The binder covers a patch of PTS sugar transporter subunit IIA formed by two helical stretches, nearby loops and a little strand, where hydrophobic side chains lie among arginines and histidines. The binder is a 121-residue nanobody, and both chains are numbered sequentially, without an antibody numbering scheme.

Target: MDLASIIDRERCCVLNEKSKTEIIIELANSLEDFSGPQLNGGPIDIEELKKELFYREQLMSTGLGLGLAVPHVRFSGVKSPIVIAGIQPAGISDYESLDGNPVNIVIMIIVGENQHKQHIRLLSMIASRLKDNDLKQALLSAKNGDEIYSLLAGGGQLND

Starting nanobody: QVQLQESGGGLVQAGGSLRLSCAASGRIYDNYALGWFRQAPGTEREFVAAIVWSDGSTYYADSVKGRFTISIDKAKNTVYLQMNSLKPEDTAVYYCAAGNYVRGLFDWRYWGQGTQVTVSS

The two are predicted to dock like this:
Amino acid sequence: MDLASIIDRERCCVLNEKSKTEIIIELANSLEDFSGPQLNGGPIDIEELKKELFYREQLMSTGLGLGLAVPHVRFSGVKSPIVIAGIQPAGISDYESLDGNPVNIVIMIIVGENQHKQHIRLLSMIASRLKDNDLKQALLSAKNGDEIYSLLAGGGQLND
Amino acid sequence: QVQLQESGGGLVQAGGSLRLSCAASGRIYDNYALGWFRQAPGTEREFVAAIVWSDGSTYYADSVKGRFTISIDKAKNTVYLQMNSLKPEDTAVYYCAAGNYVRGLFDWRYWGQGTQVTVSS
């Protein structure tokens, strides 16, 4: 399991200046037409997904500090992980984080309900990967989702 | 599997104290955290306090800092919430929770059934 095998080009975007709520809605809505093998039967129930995401955020913010947030849920509508990446260079000031700094990088993680171990491994891998300041600065300078995808998937740059 | 059972709730006057206990059955791994949440009627469940099982690091909601103390007894597989200087606003059902702690993220997976705390003025 690695991030390159889970993330898709279509799941990476540069975000406009918006609130935490609007950004979570936008990232969840990007799955409206999703038809990948990660689905558990039919299309994702986006309204139910948003409810579960917001319930998780309301319990305790997923802002980790150092500009990173990881909104995440176990969701019965999927059977394998889906990762969605959004970059907001200006910062999302109402996304509460452990160090009080604005959140710039939002990595949304959706896993199946029976994938607890994989979920924990993904959370750990993403948090560890994004301690790399060079990667973070490159992500903040990305002009579009294709560049974000290339950086996260590790394709075509000198760190390989 | 982890099962959680709260106890110690009750009726107390404002300014008083209560100590909640949550006994865990099942295996608590070093990368787990235990915590307390509360929910008053007509409100959403809110975070109160958490403690990391391995190193005892603690986290508190701003509304309870200085008044509440979370602690663990690993030999008894038990987490405690000492609640001092109680206010009517602390009235709620208090839930014990457990789950993985990963680099600042809490993945709350297991929940108790709750214990009522009522603070009268």

All structures are computed, and every binding outcome is a prediction drawn from their interfaces rather than a measurement.

In the starting design, the first running best, nanobody framework residues F37, E44, R45, F47 and W111 rest against target Q58, L59 and M60. The remaining contacts come from CDR3, the third antigen-binding loop, where all edits lie unless otherwise stated.

The first candidate, R103Y/L105F, leaves predicted affinity essentially unchanged. Y103 keeps the contact with target A127 and lies against K131, whose positive charge previously faced an arginine. F105 retains leucine's contacts with target L64, V70, H72 and L123 but loses T62. Both edits may be neutral, or their effects may cancel; neither is kept.

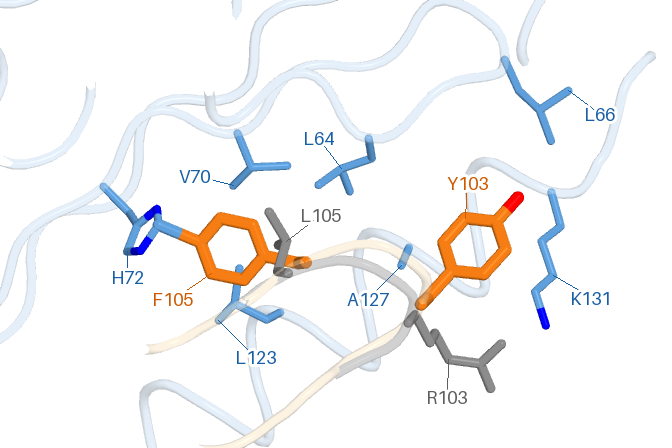
R103Y/L105F near target L64, V70, H72, L123, A127 and K131, with old side chains gray, new ones orange and target residues blue. Only one of the repeated predictions is pictured each time, with dashes for its possible hydrogen bonds; the text goes by what most predictions agree on, which may be fewer bonds.

With L105M, predicted affinity falls sharply. The original leucine occupies a largely hydrophobic pocket formed by target T62, L64, V70, H72 and L123, whereas the methionine variant cannot be placed reliably. Methionine is also nonpolar, so its flexible, unbranched shape may be the difficulty. Leucine stays.

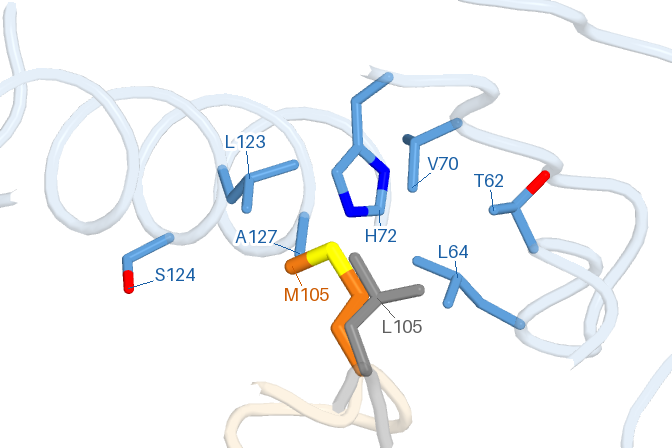
L105M among target T62, L64, V70, H72 and L123.

R103K/L105Y is predicted to bind much worse and is discarded. Lysine preserves the positive charge near target K131, while tyrosine brings a ring and a polar hydroxyl to the leucine pocket. No dependable complex emerges, and the loss cannot be assigned to either edit.

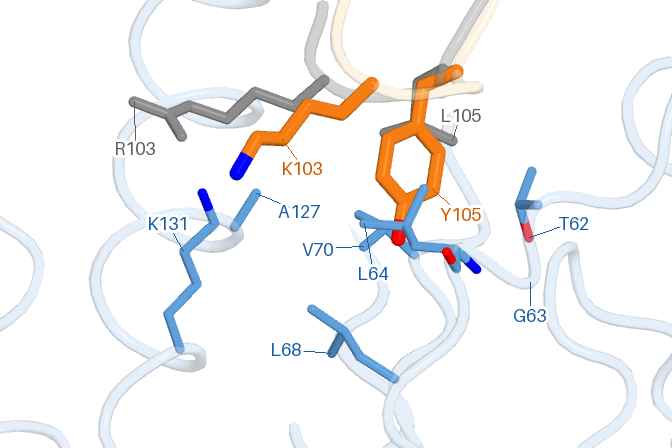
R103K/L105Y laid onto the earlier design's pose, near target T62, L64, V70, A127 and K131.

D107N causes a large fall in predicted affinity. Nanobody D107 forms a salt bridge with target R74, which the similarly sized but neutral asparagine cannot reproduce. The variant's placement is uncertain, but the result suggests that the charge matters. Aspartate is retained.

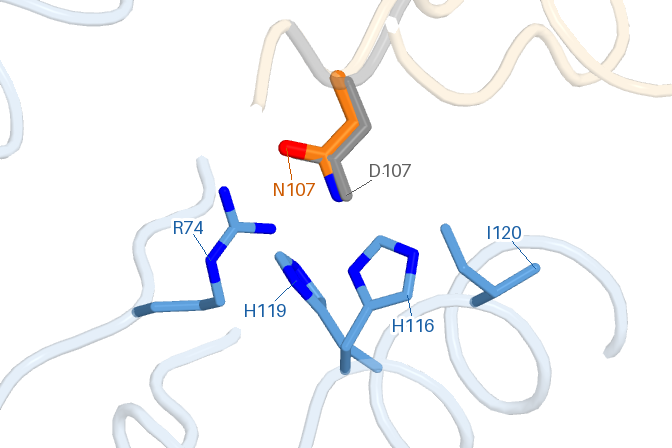
D107N laid onto the earlier design's pose, near target R74, H116, H119 and I120.

Predicted affinity rises with R103E. Glutamate still touches target A127 and turns the like-charge pairing with K131 into a salt bridge, so relief of repulsion is a plausible cause. Elsewhere, nanobody W108 gains contact with target M60, while nanobody R45 stops resting against target L59. This candidate becomes the running best.

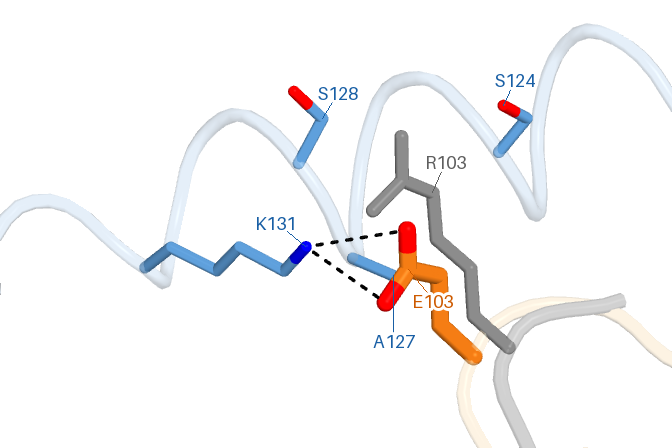
R103E beside target S124, A127, S128 and K131.

V102H is predicted to bind far worse than this new running best. Valine sits against target I120, L123 and S124 on a helix face, while the histidine variant has no trustworthy placement. A larger, more polar ring probably suits that surface poorly, and valine remains.

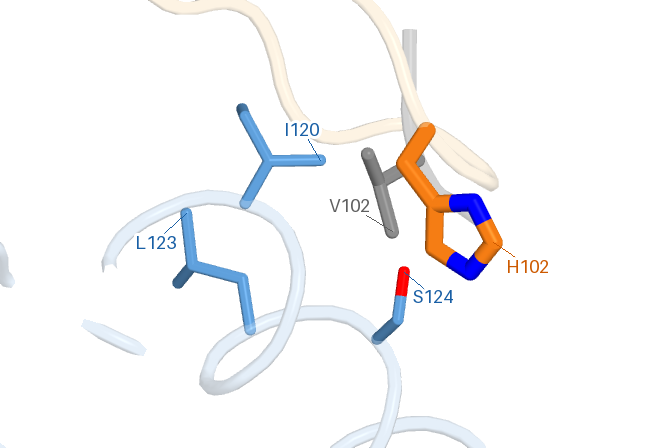
V102H facing target I120, L123 and S124.

The candidate N100D/R109Y is predicted to bind better. D100 keeps asparagine's hydrogen bond to target H116, gives up I120 and adds a salt bridge with R74. Y109 trades arginine's hydrogen bond to H116 for one to R74 and lies against both residues. Nanobody D107 switches its salt bridge from target R74 to R56, leaves I120 and hydrogen-bonds to H72. Making the loop less positive plausibly suits this basic region, although the two contributions cannot be separated. Both edits carry forward.

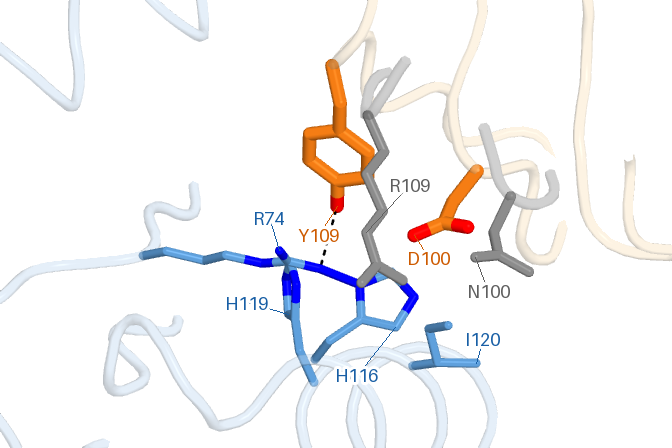
N100D/R109Y near target R74, H116, H119 and I120.

G104Q also raises predicted affinity. Glycine only grazes target L64 and L98, whereas glutamine has a side chain to lay against L98, which may explain the gain. Nanobody E103 now touches target S124 and loses its K131 salt bridge, so that bridge appears dispensable. Nanobody V102 loses contact with target S124, and L105 with H72. The running best now carries R103E/N100D/R109Y/G104Q.

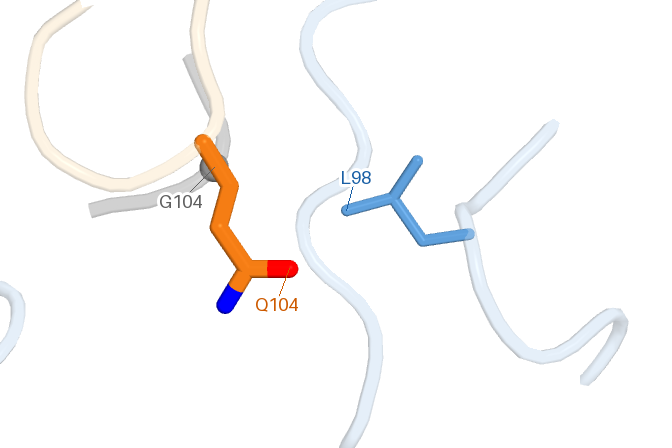
G104Q next to target L98.

For D100K/L105M, predicted affinity falls steeply. K100 loses aspartate's hydrogen bond to target H116, touches only I120 and brings positive charge into the vicinity of R74. M105 keeps leucine's pocket contacts and adds H72. The charge reversal may hurt, but L105M alone was already unfavorable in the starting design. Neither edit is adopted.

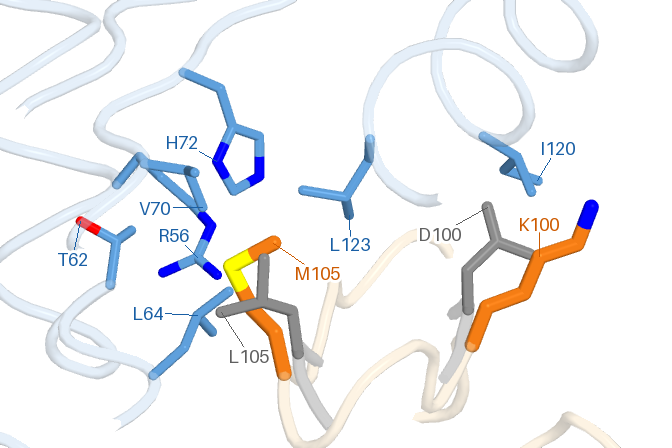
D100K/L105M with target R56, T62, L64, V70, H72, I120 and L123.

D107P is predicted to bind much worse, and its complex cannot be modelled with confidence. Proline can supply neither aspartate's salt bridge to target R56 nor its side-chain hydrogen bond to H72, and it may also distort the loop. The edit is dropped.

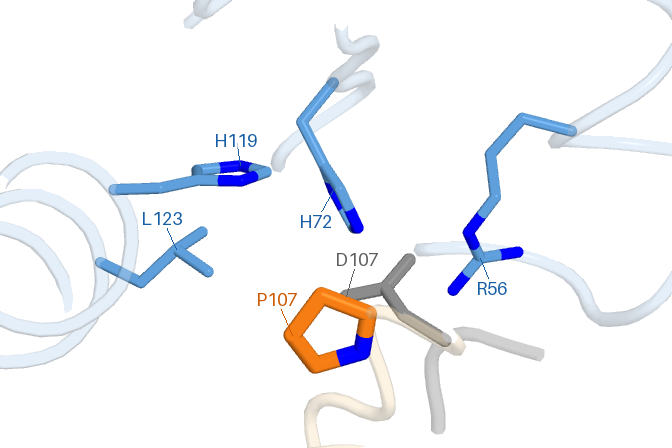
D107P near target R56, H72, H119 and L123.

When D107N is applied to the current running best, predicted affinity again falls substantially. Asparagine hydrogen-bonds to target R56 and H72, but the salt bridge is gone, and nanobody D100 loses its hydrogen bond to target H116. Neutral hydrogen bonds appear to be a poor substitute for the charge, so D107 stays.

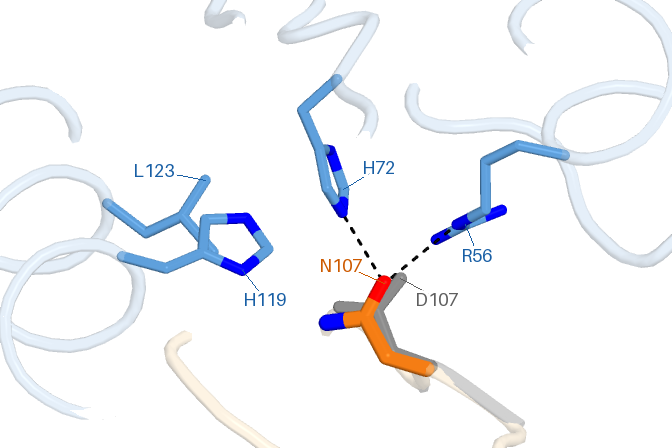
D107N with target R56, H72, H119 and L123.

L105H brings a large fall in predicted affinity and is set aside. Histidine forms hydrogen bonds to target R56 and H72 and still touches T62 and L64, but loses leucine's contacts with V70 and L123. The new polar interactions, including a restored salt bridge between nanobody E103 and target K131, seem not to repay the lost hydrophobic packing.

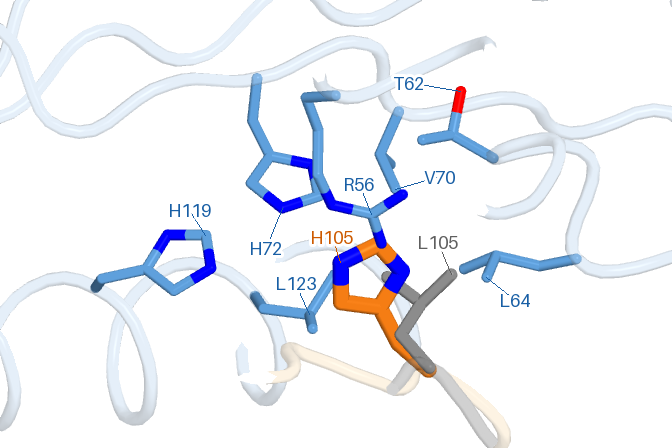
L105H among target R56, T62, L64, V70, H72 and L123.

The L105D candidate is likewise predicted to bind far worse. Aspartate gains a salt bridge with target R56 and a hydrogen bond to H72, keeping L64 and L123 but losing T62 and V70. Stripping water from a carboxylate in this pocket probably costs more than those bonds return. L105 is retained.

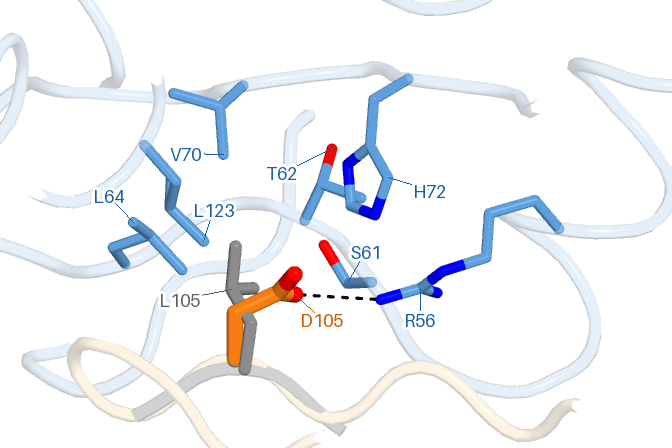
L105D among target R56, T62, L64, V70, H72 and L123.

With L105Y/D107E, predicted affinity falls markedly. Y105 loses target T62, keeps L64, V70 and L123, and hydrogen-bonds to H72. E107 preserves the R56 salt bridge and H72 hydrogen bond, though it no longer rests against H72. These contacts do not readily explain so large a loss; either larger side chain could strain the fit. The running best is unchanged.

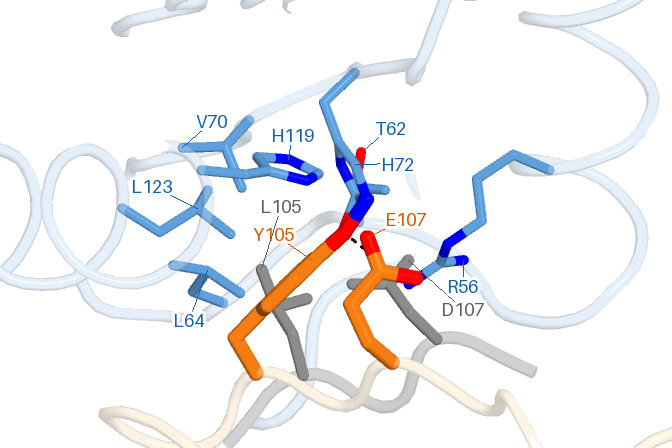
L105Y/D107E with target R56, T62, L64, V70, H72 and L123.

Y32D/Q104L is predicted to bind worse and is not kept. Nanobody position 32, in CDR1, has no persistent target contact as either residue, and L104 touches target L98 as glutamine does. The contacts leave the decline unexplained, and either edit could be responsible.

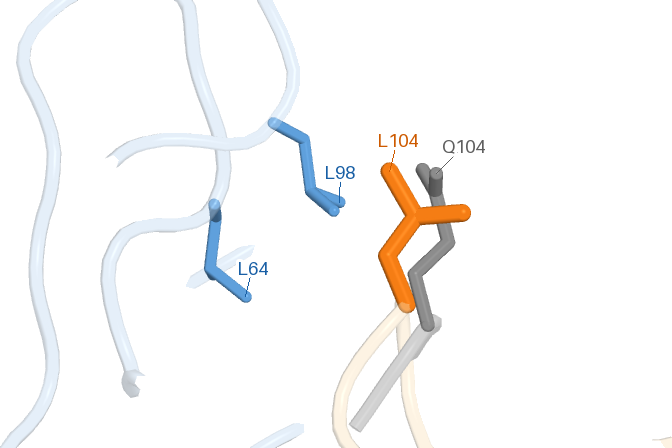
Q104L beside target L64 and L98.

V102W lowers predicted affinity. Tryptophan touches and hydrogen-bonds to target S124 but abandons valine's contact with I120, and nanobody E103 loses target A127. As with histidine, a bulky ring seems to fit this helix face less well than valine, which stays.

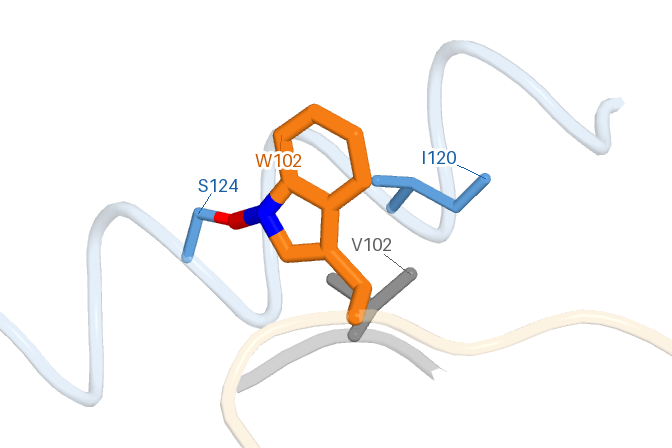
V102W near target I120 and S124.

The best design overall is the G104Q candidate, carrying N100D/R103E/G104Q/R109Y. It is predicted to bind far better than the starting nanobody, and its modelled interface is of moderate confidence.

Final nanobody: QVQLQESGGGLVQAGGSLRLSCAASGRIYDNYALGWFRQAPGTEREFVAAIVWSDGSTYYADSVKGRFTISIDKAKNTVYLQMNSLKPEDTAVYYCAAGDYVEQLFDWYYWGQGTQVTVSS

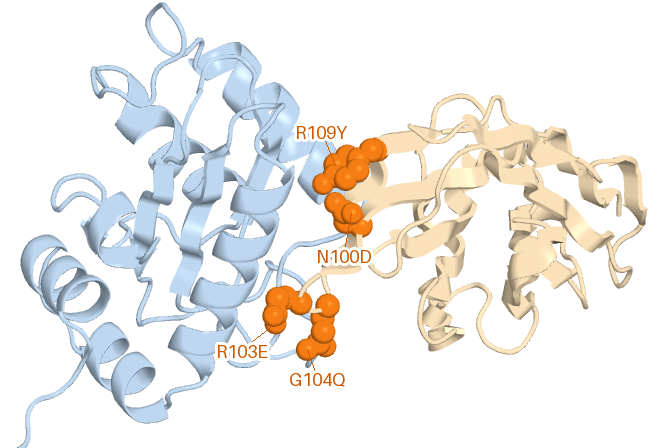
The final complex, with the target pale blue, the nanobody pale orange and side chains that differ from the start shown as orange spheres.

Against this target, the predictions favor a CDR3 that combines compact hydrophobic side chains with well-placed negative charge. Nanobody positions 105 and 107 appear to be the main anchors. Position 105 favors leucine against target T62, L64, V70 and L123, with phenylalanine the only replacement tolerated, and only in a paired edit. Position 107 favors aspartate, paired with target R56 and H72.

Around these anchors, the predictions favor valine at 102 against target I120, glutamate at 103 by S124 and A127, and glutamine at 104 against L98. Nanobody D100 and Y109, supported only as a pair, hydrogen-bond to target H116 and R74, respectively. Nanobody F106, W108 and the framework residues cover target Q58 to M60, but alternatives there are untested.

The predictions argue against methionine or polar residues at 105, loss of the charge at 107, bulky rings at 102 and positive charge facing target K131. Extra hydrogen bonds or salt bridges do not appear to help when they come at the expense of hydrophobic fit.